# Problems on a Nanobody Against a Streptomyces Plasmid Stabilization Protein

The target is a plasmid stabilization protein from Streptomyces, possibly one domain of it. The surface at issue is mostly helical. A nonpolar strip of Leu21, Ala25, Leu28, Leu32, Val35 and Val39 runs along it, with Trp16 on a neighbouring strand. Charged residues border the strip: Glu22, Arg29, Arg36 and Asp43.

Target sequence: MHGPTSPARPRSRIVWETAALEAAARFLRDDLAGVRLLVESADLLPCGPRPAGTAAYGSPDVRRMHAGRYRLLYRVTAEGDTGGTAITVLHVGRIA

The binder is a nanobody, a single antibody domain with three variable loops (CDR1 to CDR3) on a framework. In the starting design, Leu32 in CDR1 packs on the target's Trp16, Leu21 and Val39. Ile52, Pro54 and Ile55 in CDR2 lie over Leu21, Glu22 and Ala25. In CDR3, Leu99 covers Leu28, Val35, Arg36 and Val39, Asn97 hydrogen-bonds to Arg36, and Arg101 packs on Asp43.

Starting binder: QVQLVESGGGLVQPRGSLRLSCAASGFISRFLAVSWYRQAPGKEREMVSTIIIPIGSTNYSDSVKGRFTISRDNAKNTVYLHMNSLKPEDTAVYYCNALSRTGGPWGQGTQVTVSS

In silico complex, binder last:
């Protein structure tokens, strides 16, 4: 959501790749509360992309986060010269 | 916070049809998924069907596959459950719920009763 404020505010957003969405939807069948926690945790990432307890995973821009019984892999991308952050959710897995 | 309101339930004969509506007070295009659940007396709430909003993929529980269809109308901010070939076992209160940034409490649901 943009405000009318000048200069332009940094725009941070989150996008889910198809495979990650389909995995989350599969887990909804038996764990609505857990998947909600996962989504709520992921929604904080645009404003704080490297929270405590997350770690780099492979490349410098890909990170791993745990939320309850789920692991989420995501990519952090700088948004041009606005200073905003784009989060791309790449993968969701169930830890146990 | 977006509210979801279920409607369209009623009394129907076996093998009959109903269409349930899940109307949102805001834009459904912002949800990751919308699911229909049902709860029969004395049973736990169970998921019936889900639509993944950004891509339109759908899935169904085994008990309703082939008989129920979930769909959406983004312009009306509404998700539908089209129920065909209804059985007495489908009798339940039906609820919709969204997978979104801000989940809400369960609504009142809409009662579906299939006469035996």

Residues are numbered sequentially along each chain as shown. Structures and binding effects alike are computed predictions, not measurements. Each candidate is compared with the reference, the best design so far.

## Pro54Phe, Ile55Thr and Ala98Trp

Problem: How would Pro54Phe and Ile55Thr in CDR2, with Ala98Trp in CDR3, change the binder's engagement with the target?

Solution: They are predicted to weaken it greatly, and the starting design remains the reference. There, Pro54 packs on Leu21, Ile55 packs on Glu22, and Ala98 only grazes Arg36. The candidate's modelled placement is too uncertain to show replacement contacts. Two much larger aromatic side chains may be hard to fit here, but the three effects cannot be separated.

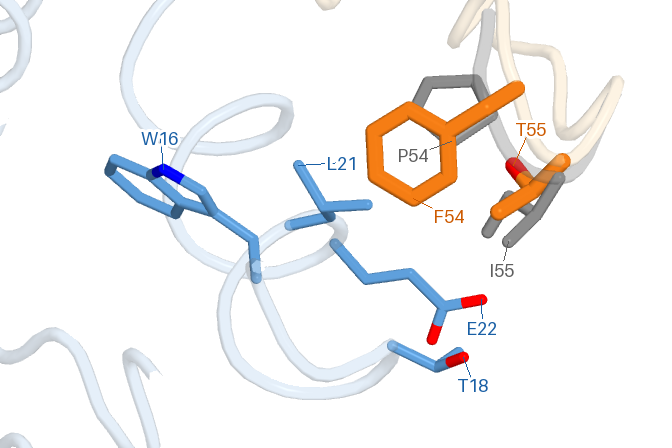
Pro54Phe and Ile55Thr, laid onto the earlier design's pose, with the old side chains gray, the new ones orange and the target's Trp16, Thr18, Leu21 and Glu22 blue. The close-ups each come from a single predicted structure, whose polar contacts are dashed; a bond that most other predictions lack is treated as absent in the text.

## Leu32Arg, Ile52Leu and Gly104Phe

Problem: Explain what Leu32Arg in CDR1, Ile52Leu in CDR2 and Gly104Phe in CDR3 do to the binding of the binder.

Solution: Together they impair predicted binding severely, so the reference stands. Leu32 had packed on Trp16, Leu21 and Val39, and Ile52 on Leu21, Glu22 and Ala25, while Gly104 made only slight contact with Arg36. No reliable new contacts can be read from the model. A likely contributor is Arg32, which brings a positive charge to a nonpolar patch.

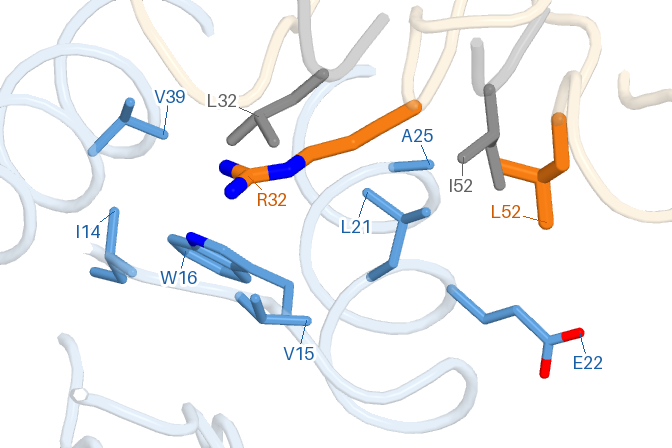
Leu32Arg and Ile52Leu, with the target's Ile14, Val15, Trp16, Leu21, Glu22, Ala25 and Val39.

## Ile52Val and Ile55Val

Problem: Does the variant with Ile52Val and Ile55Val, both in CDR2, outperform the reference at binding?

Solution: Yes, by a wide margin in the prediction, and both substitutions carry forward. Val52 keeps its packing on Leu21 and Glu22 but gives up Ala25. Val55 moves from Glu22 to Thr18. Elsewhere, the binder's Ser57 gains a hydrogen bond to Glu22, and Arg101 gains a salt bridge with Asp43. The slightly smaller side chains may let the loop settle better, allowing these polar contacts.

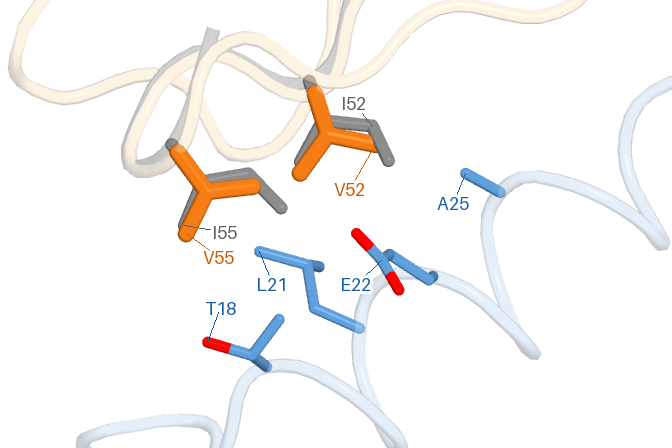
Ile52Val and Ile55Val, with the target's Thr18, Leu21, Glu22 and Ala25.

## Arg101Asn and Gly104Asn

Problem: If we swap in Arg101Asn and Gly104Asn, both in CDR3, does the binder hold onto the target any differently?

Solution: Yes, it is predicted to lose hold badly, and the reference is kept. Arg101 had packed on Asp43 and formed a salt bridge with it; Asn101 packs on Leu28 instead. Gly104 had offered a backbone hydrogen bond to Arg36, whereas Asn104 merely brushes Arg29. The whole binder also sits differently. Losing the charge pairing with Asp43 probably matters, though the altered pose prevents a clean assignment.

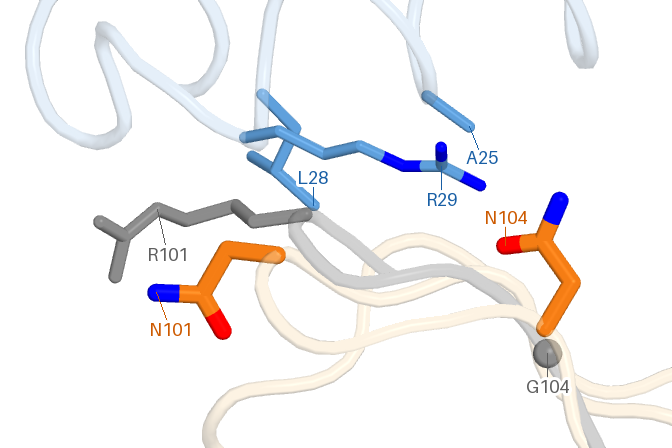
Arg101Asn and Gly104Asn, with the old binder laid onto the new pose and the target's Ala25, Leu28 and Arg29.

## Ala33Ser and Leu99Arg

Problem: Do Ala33Ser in CDR1 and Leu99Arg in CDR3 undermine what the reference already does well against the target?

Solution: Yes, the prediction is much poorer, and neither substitution is retained. Ala33 had only a marginal contact with Leu28, but Leu99 packed on Leu28, Val35, Arg36 and Val39. The candidate's pose is not resolved with confidence. Arg99 would place a positive charge near the target's own Arg36 and among nonpolar residues, a plausible source of trouble.

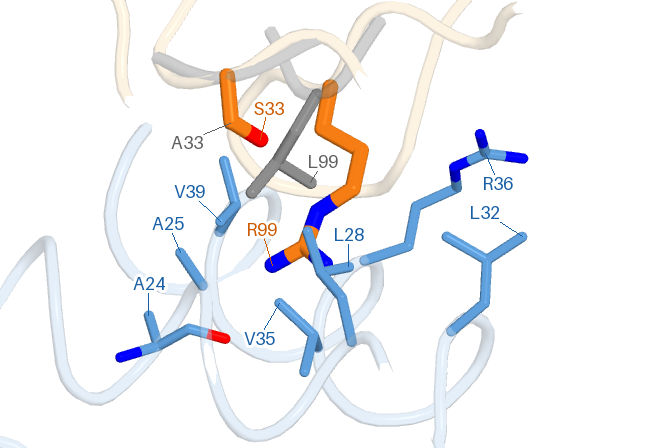
Leu99Arg and Ala33Ser, laid onto the earlier design's pose, with the target's Ala24, Ala25, Leu28, Leu32, Val35, Arg36 and Val39.

## Leu32Ala, Asn97Gln and Arg101Tyr

Problem: Is binding better after Leu32Ala in CDR1 plus Asn97Gln and Arg101Tyr in CDR3, or not?

Solution: Not; it is predicted to be far worse, and the reference is unchanged. The original residues supply three different things: Leu32 packs on Trp16, Leu21 and Val39, Asn97 hydrogen-bonds to Arg36, and Arg101 forms a salt bridge with Asp43. What replaces them is unclear from the model. Alanine is too small to fill leucine's space, and tyrosine lacks arginine's charge, so either loss could contribute.

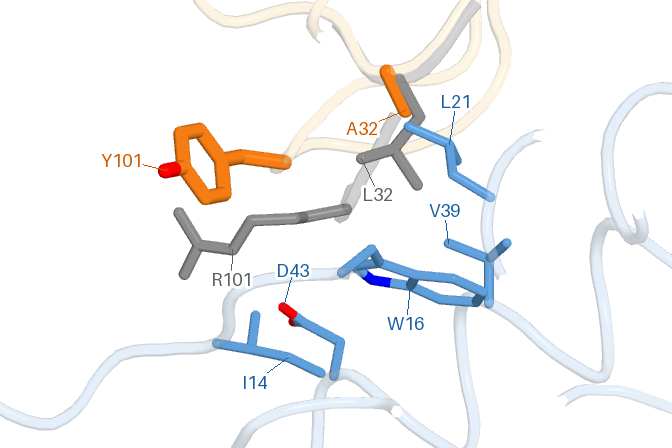
Arg101Tyr and Leu32Ala, laid onto the earlier design's pose, with the target's Ile14, Trp16, Leu21, Val39 and Asp43.

## Pro54Tyr, Leu99Phe and Gly104Arg

Problem: How would Pro54Tyr in CDR2, with Leu99Phe and Gly104Arg in CDR3, change the binder's engagement with the target?

Solution: The forecast is a large weakening, so the candidate is dropped. Pro54 had packed on Leu21, Leu99 on Leu28, Val35, Arg36 and Val39, and Gly104 had made a backbone hydrogen bond to Arg36. The new arrangement is not modelled dependably. One possible reason is that Arg104 sets a positive charge close to Arg36, but the larger side chains at 54 and 99 may matter as well.

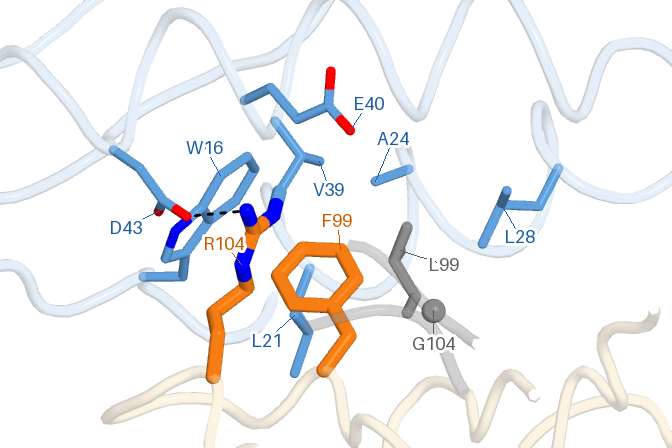
Leu99Phe and Gly104Arg, with the target's Trp16, Leu21, Ala24, Leu28, Val39, Glu40 and Asp43.

## Ile28Leu, Ala33Phe and Arg101Asn

Problem: Explain what Ile28Leu and Ala33Phe in CDR1, with Arg101Asn in CDR3, do to the binding of the binder.

Solution: They enhance it in the prediction, and all three join the reference. Residue 28 has no lasting target contact before or after. Phe33 packs on Leu21, Ala24, Ala25 and Leu28, where Ala33 had only touched Leu28. Asn101 still packs on Asp43 but loses the salt bridge. Asn97 loses its hydrogen bond to Arg36, and Leu99 its packing on Leu28 and Val39. The broad nonpolar contact of Phe33 may outweigh these losses.

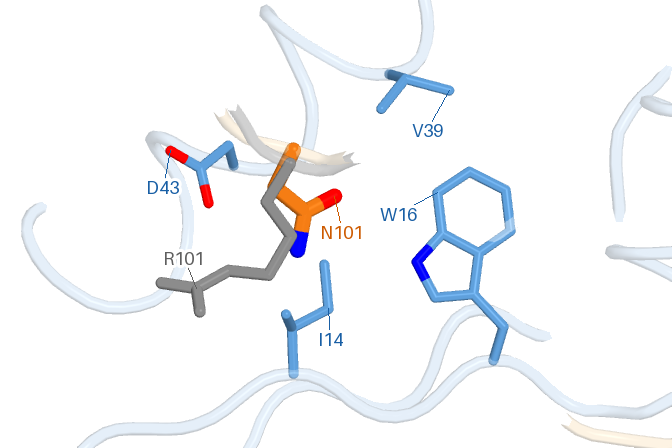
Arg101Asn, with the target's Ile14, Trp16, Val39 and Asp43.

## Leu32Pro and Phe33Leu

Problem: Does the variant with Leu32Pro and Phe33Leu, neighbours in CDR1, outperform the reference at binding?

Solution: No, it is predicted to underperform by a large margin, and the reference holds. Pro32 keeps Leu21 but loses Trp16 and Val39. Leu33 keeps Leu21 and Ala25 but loses Ala24 and Leu28. The binder's Arg45, Met47 and Thr50 gain packing on Leu32, Leu28 and Ala25 respectively, while Pro54 loses Leu21 and Leu99 loses Val35 and Arg36. The smaller side chains probably cover less of the nonpolar strip.

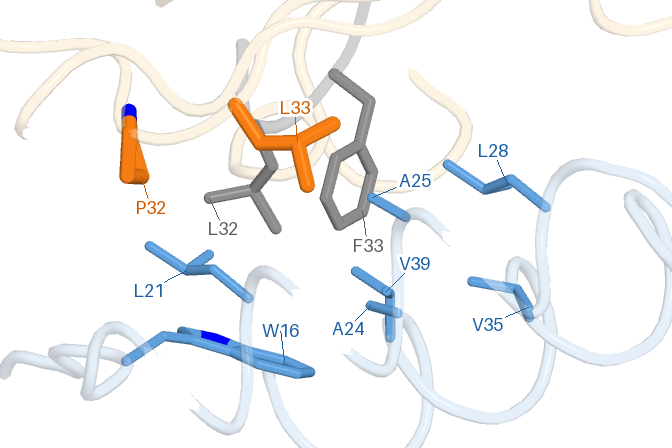
Phe33Leu and Leu32Pro, with the target's Trp16, Leu21, Ala24, Ala25, Leu28, Val35 and Val39.

## Pro54Asp and Val55Lys

Problem: If we swap in Pro54Asp and Val55Lys, both in CDR2, does the binder hold onto the target any differently?

Solution: Yes, the model expects it to lose hold, though less drastically than a collapse, and the reference stays. Pro54 had packed on Leu21; Asp54 has no stable target contact. Val55 had packed on Thr18; Lys55 scarcely reaches it. Charged side chains are a poor substitute for nonpolar packing, which fits the result without separating the two changes.

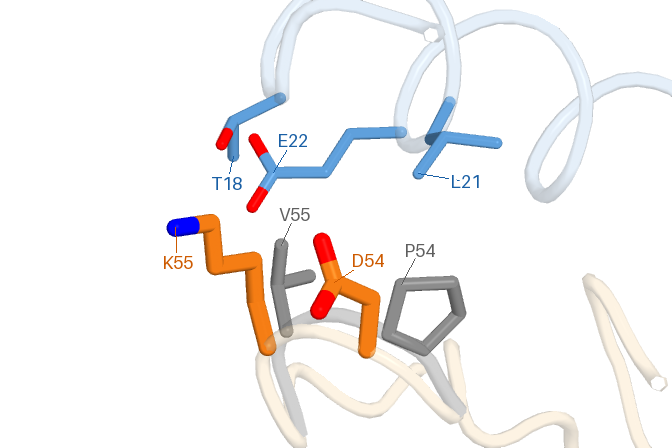
Val55Lys and Pro54Asp, with the target's Thr18, Leu21 and Glu22.

## Ser35Arg, Asn97Tyr and Leu99Tyr

Problem: Do Ser35Arg in CDR1 and Asn97Tyr and Leu99Tyr in CDR3 undermine what the reference already does well against the target?

Solution: Yes, severely, according to the prediction, and none is kept. In the reference, Ser35 lightly touches Leu28, Asn97 lightly touches Leu32, and Leu99 packs on Val35 and Arg36. The candidate has no trustworthy placement from which to read new contacts. All three side chains become bulkier, so crowding is a reasonable suspicion.

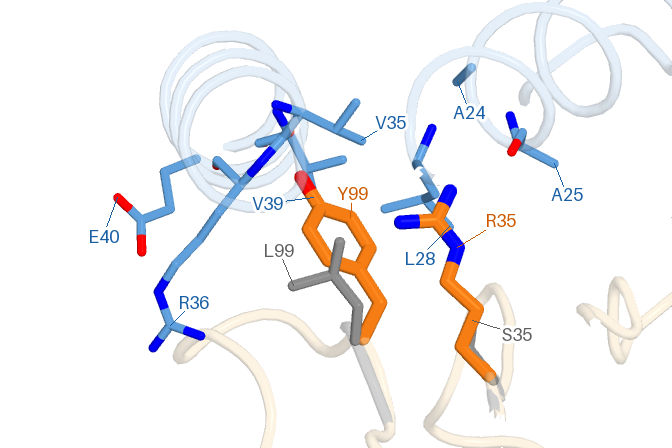
Leu99Tyr and Ser35Arg, laid onto the earlier design's pose, with the target's Ala24, Ala25, Leu28, Val35, Arg36, Val39 and Glu40.

## Leu32Tyr, Ser57Arg and Gly104Trp

Problem: Is binding better after Leu32Tyr in CDR1, Ser57Arg in CDR2 and Gly104Trp in CDR3, or not?

Solution: Not; the prediction is far worse, and the reference survives. Tyr32 gains a hydrogen bond to Trp16 and still packs on it and Leu21, but loses Val39. Arg57 packs on Glu22 in place of Ser57's hydrogen bond. Trp104 packs on Arg36 and Glu40 and hydrogen-bonds to Glu40. Leu99 exchanges Val35 for Val39. With so many contacts gained, the contacts alone do not explain the size of the drop.

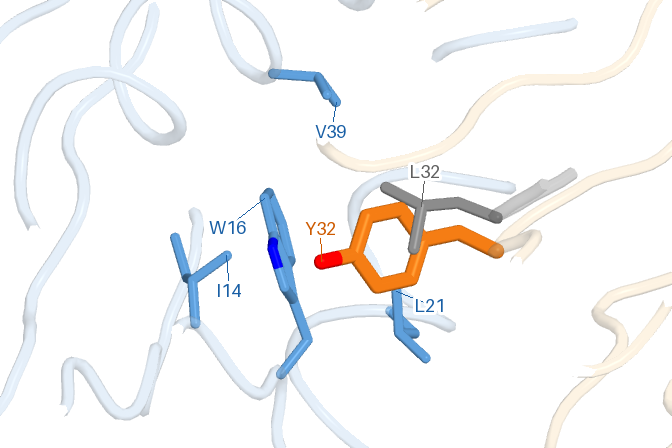
Leu32Tyr, with the target's Ile14, Trp16, Leu21 and Val39.

## Leu32Met, Phe33Ala and Asn97Ile

Problem: How would Leu32Met and Phe33Ala in CDR1, with Asn97Ile in CDR3, change the binder's engagement with the target?

Solution: They are predicted to weaken it, and the reference is retained. Met32 preserves packing on Trp16, Leu21 and Val39. Ala33, however, has no steady contact where Phe33 had packed on Leu21, Ala24, Ala25 and Leu28. Ile97 gains packing on Arg36, while Leu99 trades Arg36 for Val39. The loss of phenylalanine's large nonpolar surface is the likeliest reason.

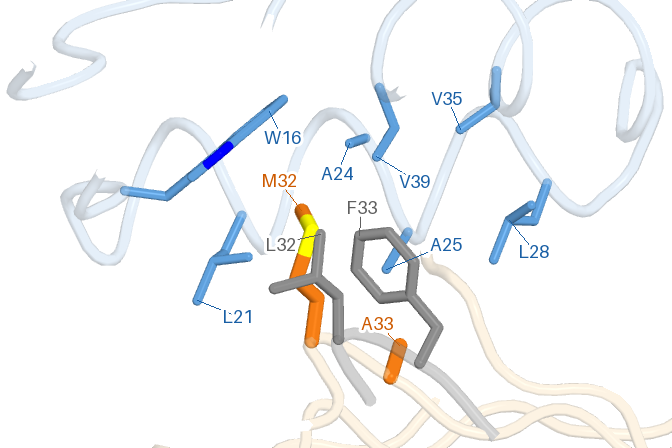
Leu32Met and Phe33Ala, with the target's Trp16, Leu21, Ala24, Ala25, Leu28, Val35 and Val39.

## Phe33Thr, Pro54Ser and Asn101Arg

Problem: Explain what Phe33Thr in CDR1, Pro54Ser in CDR2 and Asn101Arg in CDR3 do to the binding of the binder.

Solution: In combination they impair it heavily in the prediction, so the reference does not move. Phe33 had packed on Leu21, Ala24, Ala25 and Leu28, Pro54 on Leu21, and Asn101 on Asp43. The model gives no firm picture of what follows. Thr33 is smaller and more polar than phenylalanine, which probably suits the nonpolar strip less well.

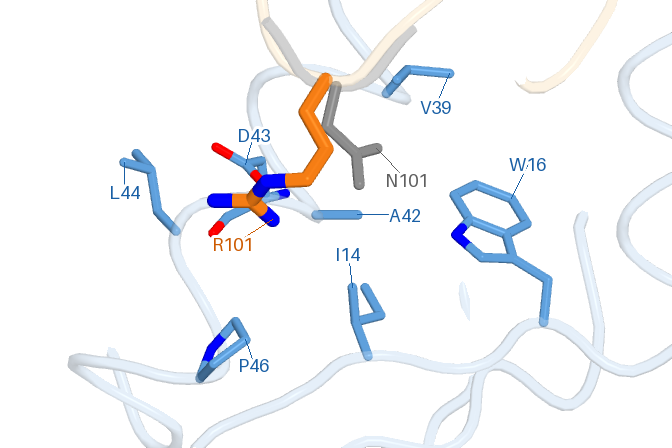
Asn101Arg, laid onto the earlier design's pose, with the target's Ile14, Trp16, Val39, Ala42, Asp43, Leu44 and Pro46.

## Pro54Ser, Leu99Ile and Gly104Ser

Problem: Does the variant with Pro54Ser in CDR2, and Leu99Ile and Gly104Ser in CDR3, outperform the reference at binding?

Solution: Yes, it is predicted to be better, and all three substitutions carry forward. Ser54 only skims Leu21, where Pro54 had packed. Ile99 packs on Leu28, Leu32, Arg36 and Val39, whereas Leu99 had packed on Val35 and Arg36. Ser104 hydrogen-bonds to Arg36 and packs on it, replacing Gly104's faint touch. The added nonpolar and polar contacts in CDR3 plausibly outweigh the loss at 54.

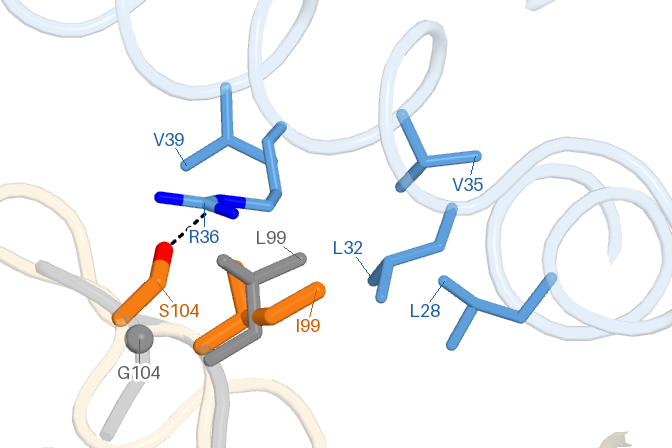
Leu99Ile and Gly104Ser, with the target's Leu28, Leu32, Val35, Arg36 and Val39.

## Leu32Asp, Ser54Leu and Val55Leu

Problem: If we swap in Leu32Asp in CDR1 with Ser54Leu and Val55Leu in CDR2, does the binder hold onto the target any differently?

Solution: Yes, it is predicted to lose much of its hold, and the reference is kept. Asp32 forms a salt bridge with Arg11 but abandons Trp16, Leu21 and Val39. Leu54 packs on Leu21, and Leu55 on Thr18, Leu21 and Glu22. Phe33 gains Val35, while Ser57 no longer packs on Glu22. A charged Asp32 is ill suited to a nonpolar patch, which may outweigh the gains.

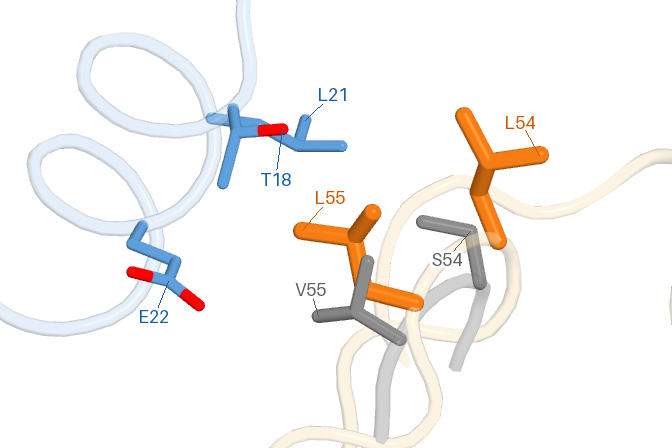
Val55Leu and Ser54Leu, with the target's Thr18, Leu21 and Glu22.

## Asn59Tyr, Asn97Met and Ser104Glu

Problem: Do Asn59Tyr in CDR2 and Asn97Met and Ser104Glu in CDR3 undermine what the reference already does well against the target?

Solution: Yes, the candidate is predicted to be worse, and it is set aside. Tyr59 packs on Glu22, Ala25 and Arg26, where Asn59 had only light contacts. Met97, like Asn97, just touches Leu32. Glu104 exchanges Ser104's hydrogen bond to Arg36 for a salt bridge and still packs there. These contacts look favorable on paper, so they leave the decline unexplained.

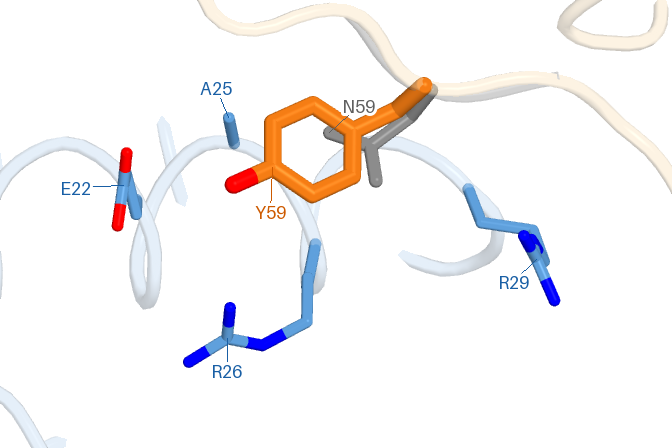
Asn59Tyr, with the target's Glu22, Ala25, Arg26 and Arg29.

## Arg30Asp and Gly103Ser

Problem: Is binding better after Arg30Asp in CDR1 and Gly103Ser in CDR3, or not?

Solution: Not better; it is predicted to be about the same, so the reference stays as it is. Neither position has a steady target contact before or after, even though Arg30Asp reverses a charge. Ile99 loses its packing on Leu28. Distance from the target probably explains the small effect.

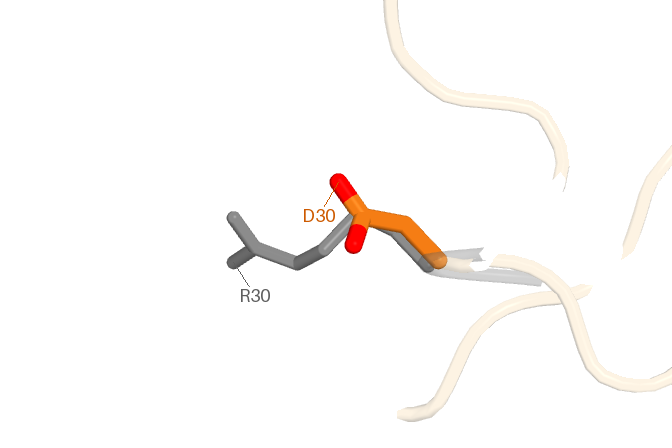
Arg30Asp, with no target residue close enough to be drawn.

## The design that remains

The overall best is the reference set by Pro54Ser, Leu99Ile and Gly104Ser. It also carries Ile28Leu, Ala33Phe, Ile52Val, Ile55Val and Arg101Asn, and is predicted to bind far better than the starting design.

Final binder: QVQLVESGGGLVQPRGSLRLSCAASGFLSRFLFVSWYRQAPGKEREMVSTIVISVGSTNYSDSVKGRFTISRDNAKNTVYLHMNSLKPEDTAVYYCNAISNTGSPWGQGTQVTVSS

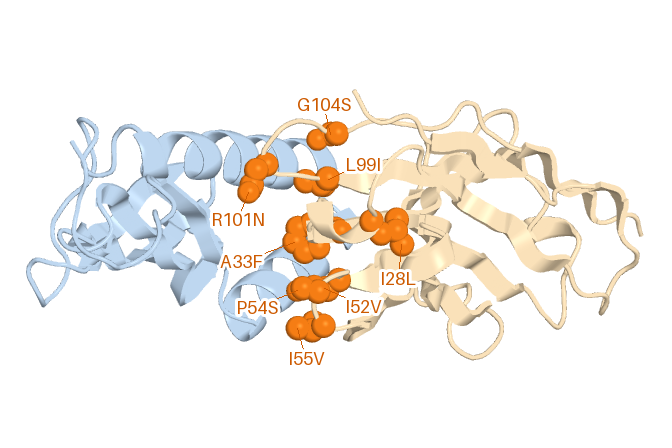
The whole final complex, with the target pale blue, the binder pale orange, and the side chains that differ from the start shown as orange spheres.

## What this target wants from a binder

The predictions favor a nonpolar core. Leu32 covers Trp16, Leu21 and Val39, and no replacement tried there appears in an improved candidate. Methionine keeps the same contacts, so its own effect stays open; charged residues look ill suited. At 33, the large aromatic Phe33 is favored over the smaller side chains tried. At 99, a medium-sized aliphatic residue suits the strip, with isoleucine in the best design; arginine, phenylalanine and tyrosine all appear in much weaker candidates.

In CDR2, compact Val52 and Val55 are favored, next to Ser57 and its hydrogen bond to Glu22. Position 54 can be serine, but that same change also occurs in a failing combination.

Around the charged rim, Ser104 suits Arg36, while bulky or charged replacements there come with poorer predictions. Asn101 works beside Asp43 in the best design, yet failed alongside Gly104Asn, so its value depends on context. Changes at Asn97 never accompany a gain.

The predictions advise against putting charge into the nonpolar strip, shrinking Phe33, or counting contacts as proof of strength. Every candidate combined substitutions, so these lessons about single positions remain provisional.